Replacements in a minibinder against procollagen-proline 4-dioxygenase

The target is a procollagen-proline 4-dioxygenase from Streptophyta, possibly a single domain of it. The structures and binding effects described here all come from computation, not experiment.

Target sequence: MVKSTVVDSTTGKSKDSRVRTSSGMFLQRGRDKVIRVIEKRITDYTFIPVDHGEGLQVLHYEVGQKYEPHFDYFLDEFNTKNGGQRMATLLMHLSDVEEGGETIFPDANVNDSSLPWYNELSECAKRGLSVKPKMGDALLFWSMKPDATLDPLSLHGGCPVIRGNKWSSTKWMHIHEYKA

Starting binder, 64 residues: MRKLGEYDGYEWYVVPKSEFEEVRKKYKVYINYFDGDYVYFIIPSKNKREESFPRNILLFDFKL

Co-folded model of the target and the binder:
Amino acid sequence: MVKSTVVDSTTGKSKDSRVRTSSGMFLQRGRDKVIRVIEKRITDYTFIPVDHGEGLQVLHYEVGQKYEPHFDYFLDEFNTKNGGQRMATLLMHLSDVEEGGETIFPDANVNDSSLPWYNELSECAKRGLSVKPKMGDALLFWSMKPDATLDPLSLHGGCPVIRGNKWSSTKWMHIHEYKA
Amino acid sequence: MRKLGEYDGYEWYVVPKSEFEEVRKKYKVYINYFDGDYVYFIIPSKNKREESFPRNILLFDFKL
């Protein structure tokens, strides 16, 4: 049994210099048995075919690293040539984080000050709906409304890691077959 | 309309594409996508679990 150590290169250079990015890599779709099992389980949960998905992205955030709020929905025509628009994202938390590193949806409307765990949230995470990273949890969210337009509630980011390390994996799924 | 399953407080359904507009009038459909002539969608369960998340975000225990 051989554990794969081959890592695809990260996608190219960041296009947005205002974004502090984690270290990341893409795992080619279907690359090995483990990846195919994960991809199948995502399909079993979502009913979105495996061939609509991009390769899994794995991200690592060290202390101080964050991901500025953004949309997974593409606002240009070039990125939708392959598979059409991104319609859904599965974000998997692969580690617990001691402090900070919450996944935040700044524009989601929730009653955050009344939550029992509100005081456990970092200051960043108090600014919207947020989820503390817990190993084995996943967020499934749609970047588009049912009429296929951008859903503003899908704006999301990663709060700065204050203590510990954050590992996550992302599966972006398109409305049509994505050639990987 | 056919129930495909219930996962973590959400019920998954499928209908023929031609029936989907009537479904949308009857239910607060949260998510939909197409697979040929069928539409797949989600309705939040009225079970004991109450979600604080908006309809476009699902938190669940995903074992890897």

The site includes the target's strand around A138 to W142, a helix bearing R41, D44 and Y45, and loop residues such as F47. The binder's fifth strand, I57 to D61, pairs with that target strand. Every replacement is in the binder, and each mutant is made from and compared with the current lead, initially the starting design.

Problem: Explain briefly how Y to V at position 33, N to K at 56, L to Y at 59 and D to V at 61 together change binding.

Solution: They erode predicted binding. In the lead, Y33 hydrogen-bonds to the backbone of target F47, N56 pairs with target W142, L59 touches target L139, and D61 sits near the like-charged target D137. The mutant cannot be placed reliably, and no single replacement can be blamed.

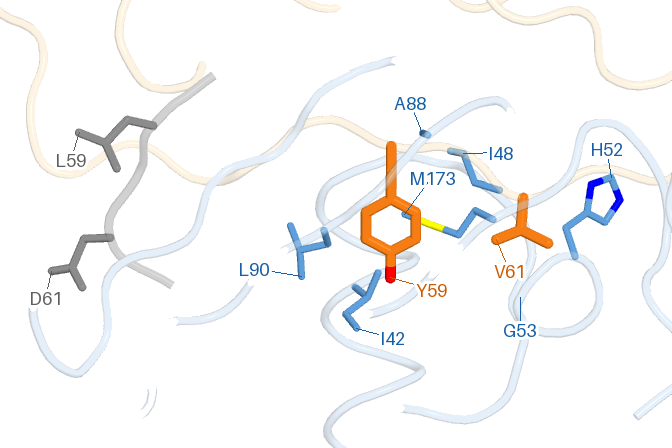
L to Y at 59 and D to V at 61, with target I42, I48 and L90; close-ups show old side chains gray, new ones orange and target residues blue. Only one of the repeated predictions is pictured each time, with dashes for its possible hydrogen bonds; the text follows the consensus of the predictions, so the two can differ.

Problem: If F to M at position 53 were the only difference from the current lead, would binding remain the same?

Solution: No, it is expected to decrease. The binder's loop residue F53 rests against target L129 and V131. Methionine's placement is uncertain, but its flexible chain may cover this nonpolar patch less well than a flat ring.

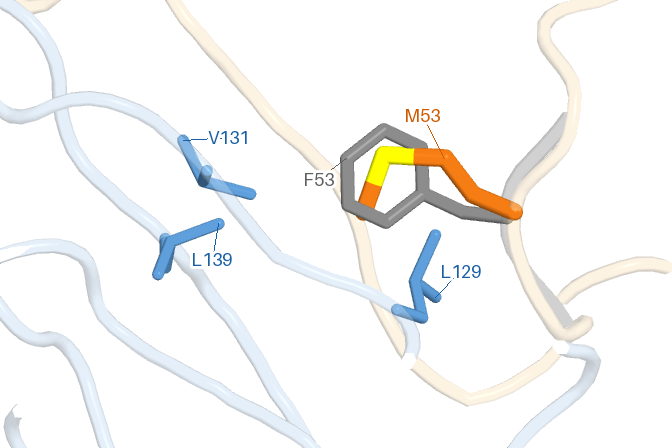
F to M at 53, with target L129, V131 and L139.

Problem: Can you tell whether combining L to M at position 4, S to D at 52, F to I at 53 and F to H at 62 damages the interface?

Solution: Yes, predicted binding suffers. L4 touched target F47, S52 grazed target V110, and F62 nestled among target I42, Y45, L90 and M92. With no dependable model of the mutant, losing the nonpolar rings at 53 and 62 is only a plausible cause.

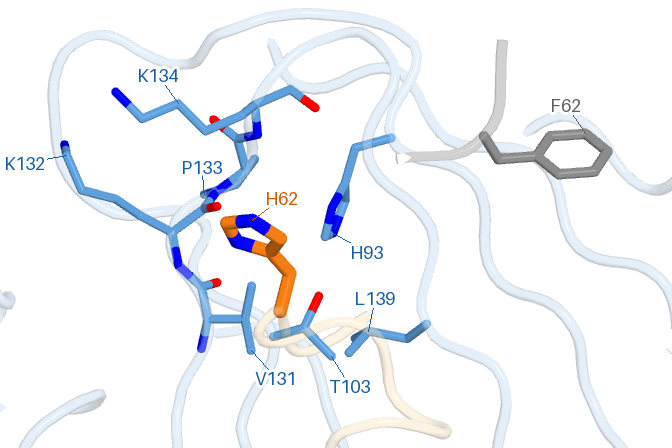
F to H at 62, with target H93, V131 and L139.

Problem: Should the combination of Y to V at position 7, W to K at 12, E to I at 50 and D to E at 61 be avoided?

Solution: No, it boosts predicted binding and becomes the current lead. W12 lay against target Y45, T46, F47, L140 and W142. K12 keeps the F47 contact and forms a salt bridge and a hydrogen bond with target D44. V7 reaches target Y45, which Y7 did not steadily touch, and the unchanged D8 now hydrogen-bonds to it. E61 only brushes target G136 and D137, perhaps easing repulsion, while position 50 stays off the interface. These gains seem to outweigh lost contacts at binder L4, L58 and L64, though the credit cannot be divided.

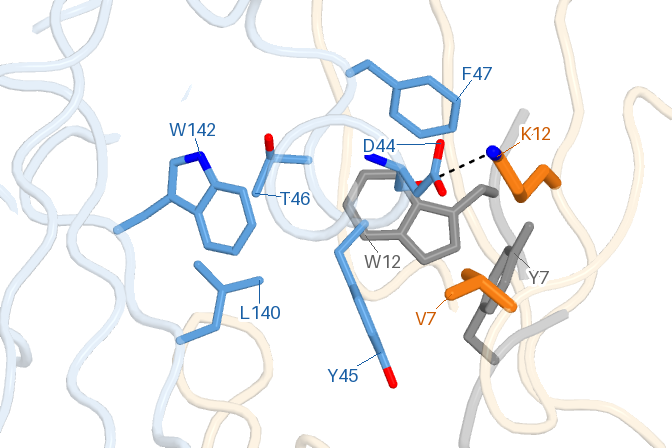
W to K at 12 and Y to V at 7, with target D44, Y45 and F47.

Problem: Claim: the mutant with D to Y at position 8, Y to W at 13 and F to V at 53 binds better than the current lead. Agree or disagree?

Solution: Disagree; it is predicted to bind far worse, and its position is unresolved. The replacements remove the aspartate that bonds to target Y45 and shrink the side chain covering target L129 and V131. Either could matter. Y13 had no lasting target contact.

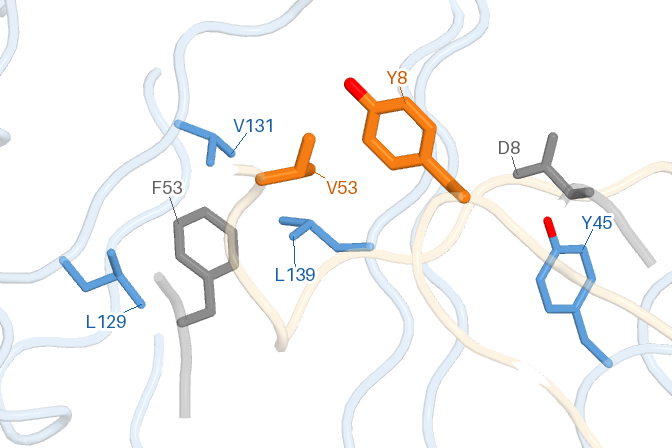
D to Y at 8 and F to V at 53, with target Y45, L129 and V131.

Problem: Compared with the current lead, does L to N at position 58 improve binding?

Solution: No, computed binding declines sharply, with no trustworthy arrangement. L58 pairs with target L140 through its backbone, which asparagine could also do, so contacts alone do not explain this. Asparagine's weaker preference for strands may unsettle the pairing.

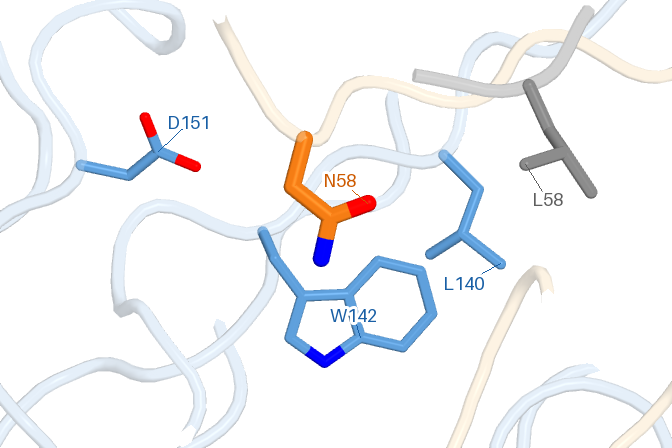
L to N at 58, with target L140, W142 and D151.

Problem: Explain how V to K at position 7 changes binding.

Solution: It weakens predicted binding. V7, on the binder's first strand, leans against the ring of target Y45. Where lysine would sit is unclear, but a long, charged chain may suit that ring less than compact valine.

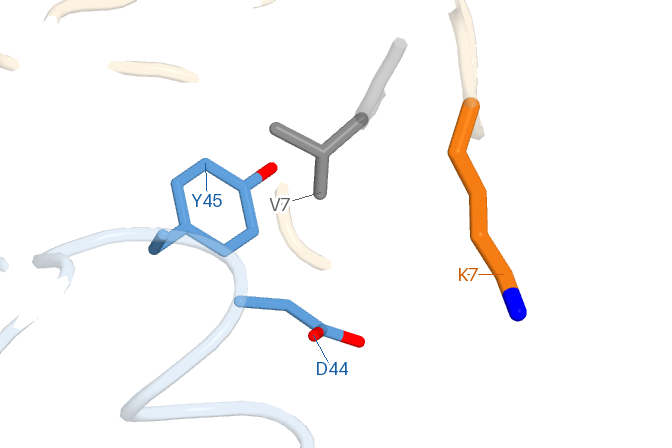
V to K at 7, with target D44 and Y45.

Problem: If N to V at position 56 were the only change, would binding stay the same?

Solution: No, it is predicted to fall. Besides pairing backbones with target W142, this loop asparagine hydrogen-bonds to the W142 backbone and to target D151. The mutant's fit is undetermined, but valine has no polar side-chain group, which probably explains the loss.

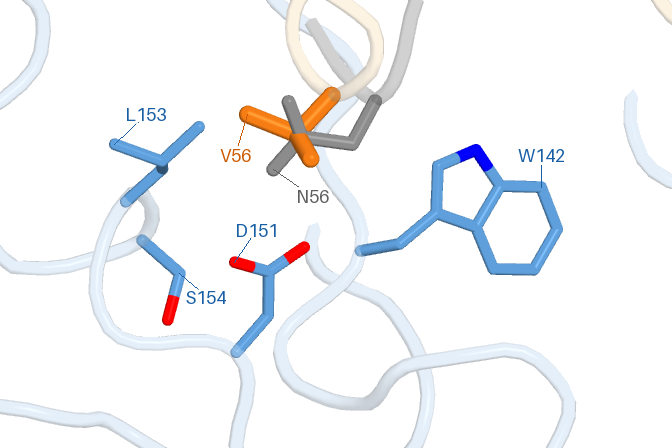
N to V at 56, with target W142 and D151.

Problem: Could you tell me whether F to E at position 53 damages the interface?

Solution: Yes, modelled binding suffers badly, and no clear complex emerges. Glutamate would bring a charge to target L129 and V131, which cannot compensate it. Methionine's milder loss fits a preference for nonpolar side chains here.

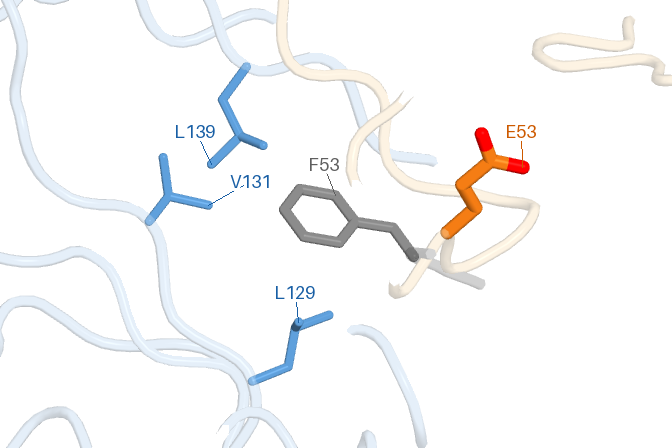
F to E at 53, with target L129, V131 and L139.

Problem: Should E to Q at position 61 be avoided?

Solution: Not necessarily; it is predicted to be about neutral, and the lead keeps E61. Both side chains skim target G136 and D137, and glutamine also brushes target Y45. Charge seems to matter little at so light a contact.

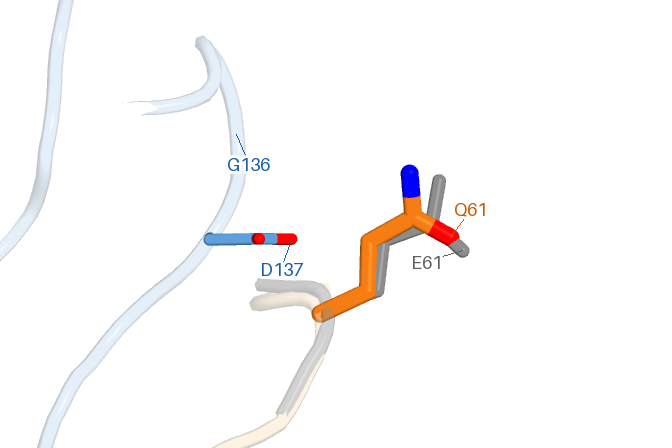
E to Q at 61, with target G136 and D137.

Problem: Claim: D to V at position 8, N to A at 32 and P to A at 54 together make a better binder. Agree or disagree?

Solution: Disagree; predicted binding is much worse. D8 bonded to target Y45, N32 grazed target W142, and P54 lay against target A108 and L153. The mutant has no credible placement. A lost hydrogen bond or a loop loosened by removing proline could contribute.

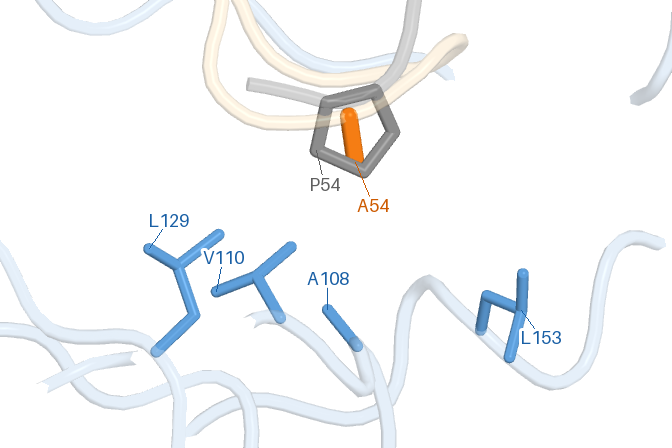
P to A at 54, with target A108, V110 and L153.

Problem: Against the current lead, do Y to W at position 10, K to I at 12, I to M at 42 and L to Q at 64 improve binding?

Solution: No, binding is expected to decline steeply. Isoleucine cannot keep K12's salt bridge with target D44, a likely but unisolated cause. Binder I42 touched target F47, L64 brushed target R41, and Y10 made no regular contact. The new contacts cannot be established.

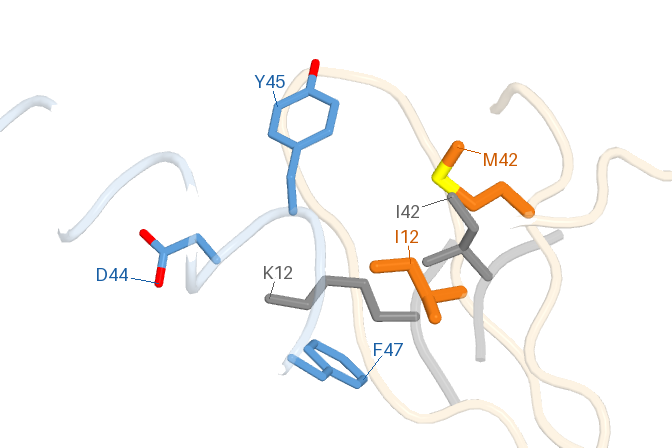
K to I at 12 and I to M at 42, with target D44, Y45 and F47.

Problem: Explain briefly how F to Y at position 60 changes binding.

Solution: It lowers predicted binding. F60 projects from the paired strand into a pocket lined by target Y45, L90, A138 and L140. Tyrosine's position is uncertain, but its added hydroxyl may be crowded or lack a partner there.

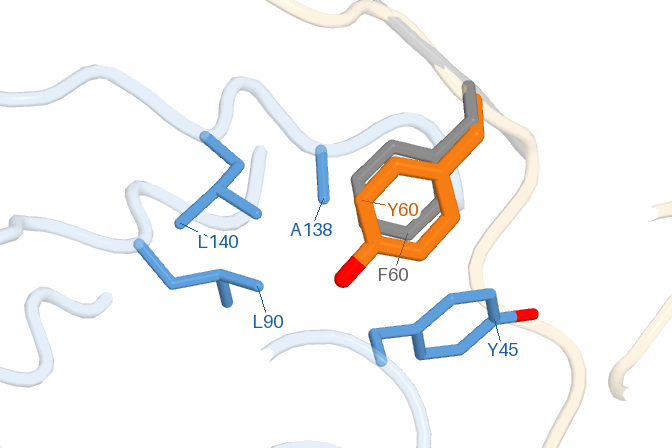
F to Y at 60, with target Y45, L90, A138 and L140.

Problem: If F to E at position 60 were the only difference, would binding remain the same?

Solution: No, it is predicted to decrease greatly, leaving no convincing complex. Putting glutamate in phenylalanine's largely nonpolar pocket would strip water from a charge, which is probably costly.

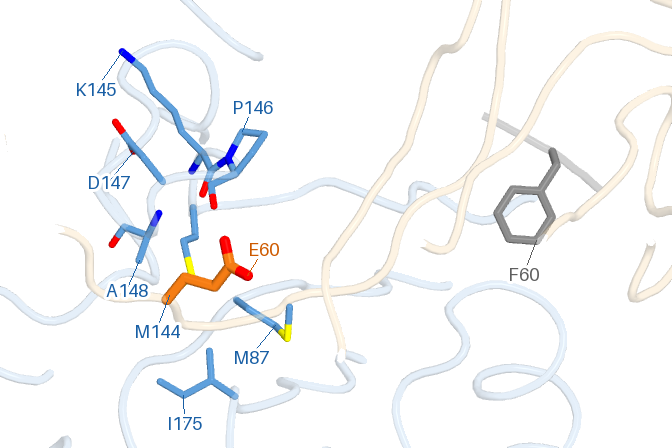
F to E at 60, with target M87, M144 and P146.

Problem: Can you tell whether F to R at position 60 damages the interface?

Solution: Yes, predicted binding suffers heavily, again without a reliable placement. Since both charges fare worse than tyrosine, the pocket by target L90 and L140 appears to resist charge of either sign.

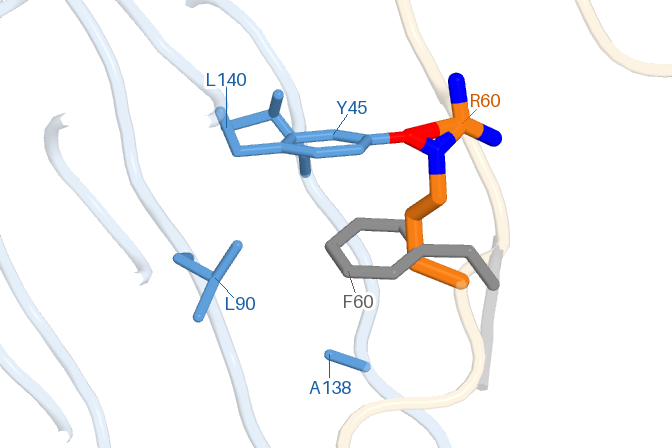
F to R at 60, with target Y45, L90, A138 and L140.

Problem: Should I to V at position 31 be avoided?

Solution: No, it raises predicted binding, and this mutant becomes the current lead. On the binder's third strand, I31 touched target L140 and W142, whereas V31 meets target T46, F47 and W142. Elsewhere, L64 gains target L94 and F62 loses target I38. Removing one carbon may let the sheet settle more comfortably while keeping a branched, nonpolar side chain.

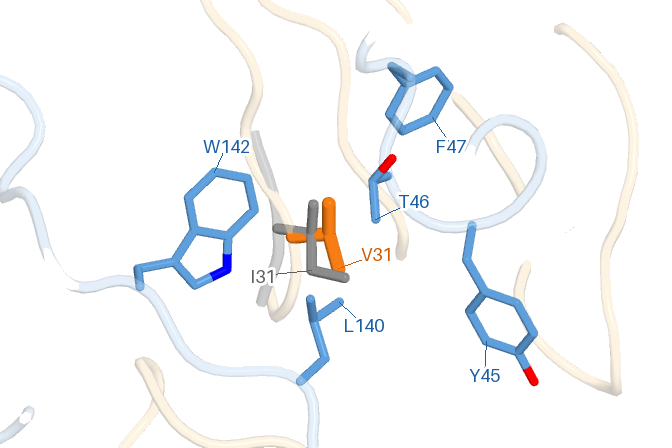
I to V at 31, with target T46, F47, L140 and W142.

Problem: Claim: L to F at position 4, F to L at 60 and K to Q at 63 together make a better binder. Agree or disagree?

Solution: Agree, it is predicted to bind better and becomes the current lead. F4 lies against target F47, which L4 only grazed. L60 loses side-chain contact with target L90 and A138 but keeps Y45, L140 and the backbone bond to A138, so this pocket apparently accepts a nonpolar residue without a ring. Q63 retains the backbone bond to target R41 and adds one to target G136. F53 also gains target L115 and W117, while F34 and L64 lose contacts. No replacement can be credited alone.

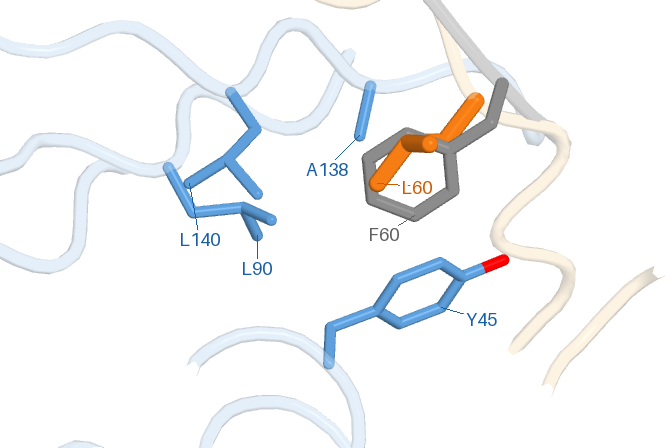
F to L at 60, with target Y45, L90, A138 and L140.

Problem: Compared with the current lead, do K to V at position 28, P to R at 54, N to I at 56 and Q to L at 63 improve binding?

Solution: No, computed binding drops a long way, and the mutant's location is unclear. P54 touched target A108, V110 and L153, N56 bonded to target D151, and Q63 met target R41 and G136. K28 was off the interface. Charge at 54 and lost polarity at 56 are plausible causes, the latter echoing the valine result.

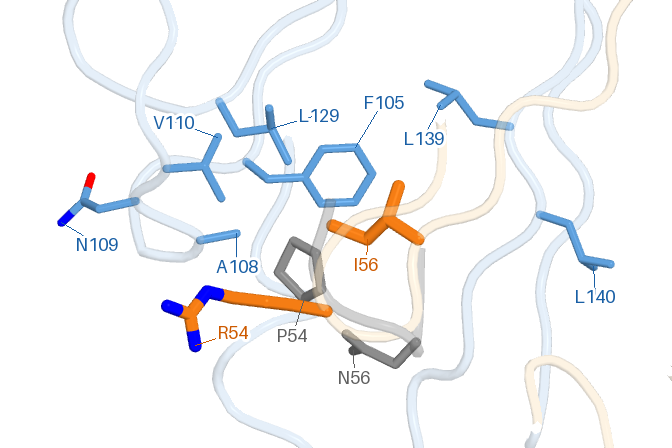
N to I at 56 and P to R at 54, with target F105, A108 and V110.

The best design overall is the lead that acquired F4, L60 and Q63, and it also carries V7, K12, V31, I50 and E61. It is predicted to bind far better than the start, with a confidently modelled interface.

Final sequence: MRKFGEVDGYEKYVVPKSEFEEVRKKYKVYVNYFDGDYVYFIIPSKNKRIESFPRNILLLEFQL

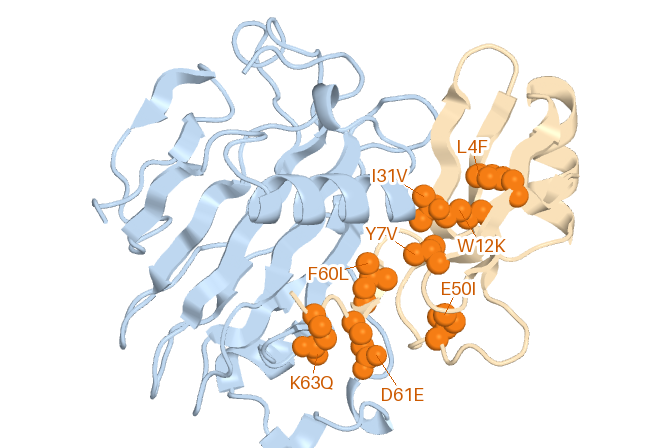
The final complex, with the target pale blue, the binder pale orange and side chains that differ from the start as orange spheres.

The predictions favor a binder whose backbone, from positions 56 to 63, pairs with the target's G136 to W142, with leucine over asparagine at 58. They favor nonpolar anchors: phenylalanine at 53 against target L129 and V131, leucine or phenylalanine at 60 against target Y45 and L140, and, on weaker evidence, proline at 54 and phenylalanine at 62. Valine suits 7 and 31, and binder F4, Y33, Y40 and I42 gather around target F47.

Polar side chains are favored where they have partners: N56 with target D151 and, judging from combined replacements, K12 with target D44 and D8 with target Y45. Position 61 accepts glutamate or glutamine. The predictions argue against charge at 7, 53 or 60, tyrosine at 60, giving up the ring at 53, and nonpolar replacements at 56.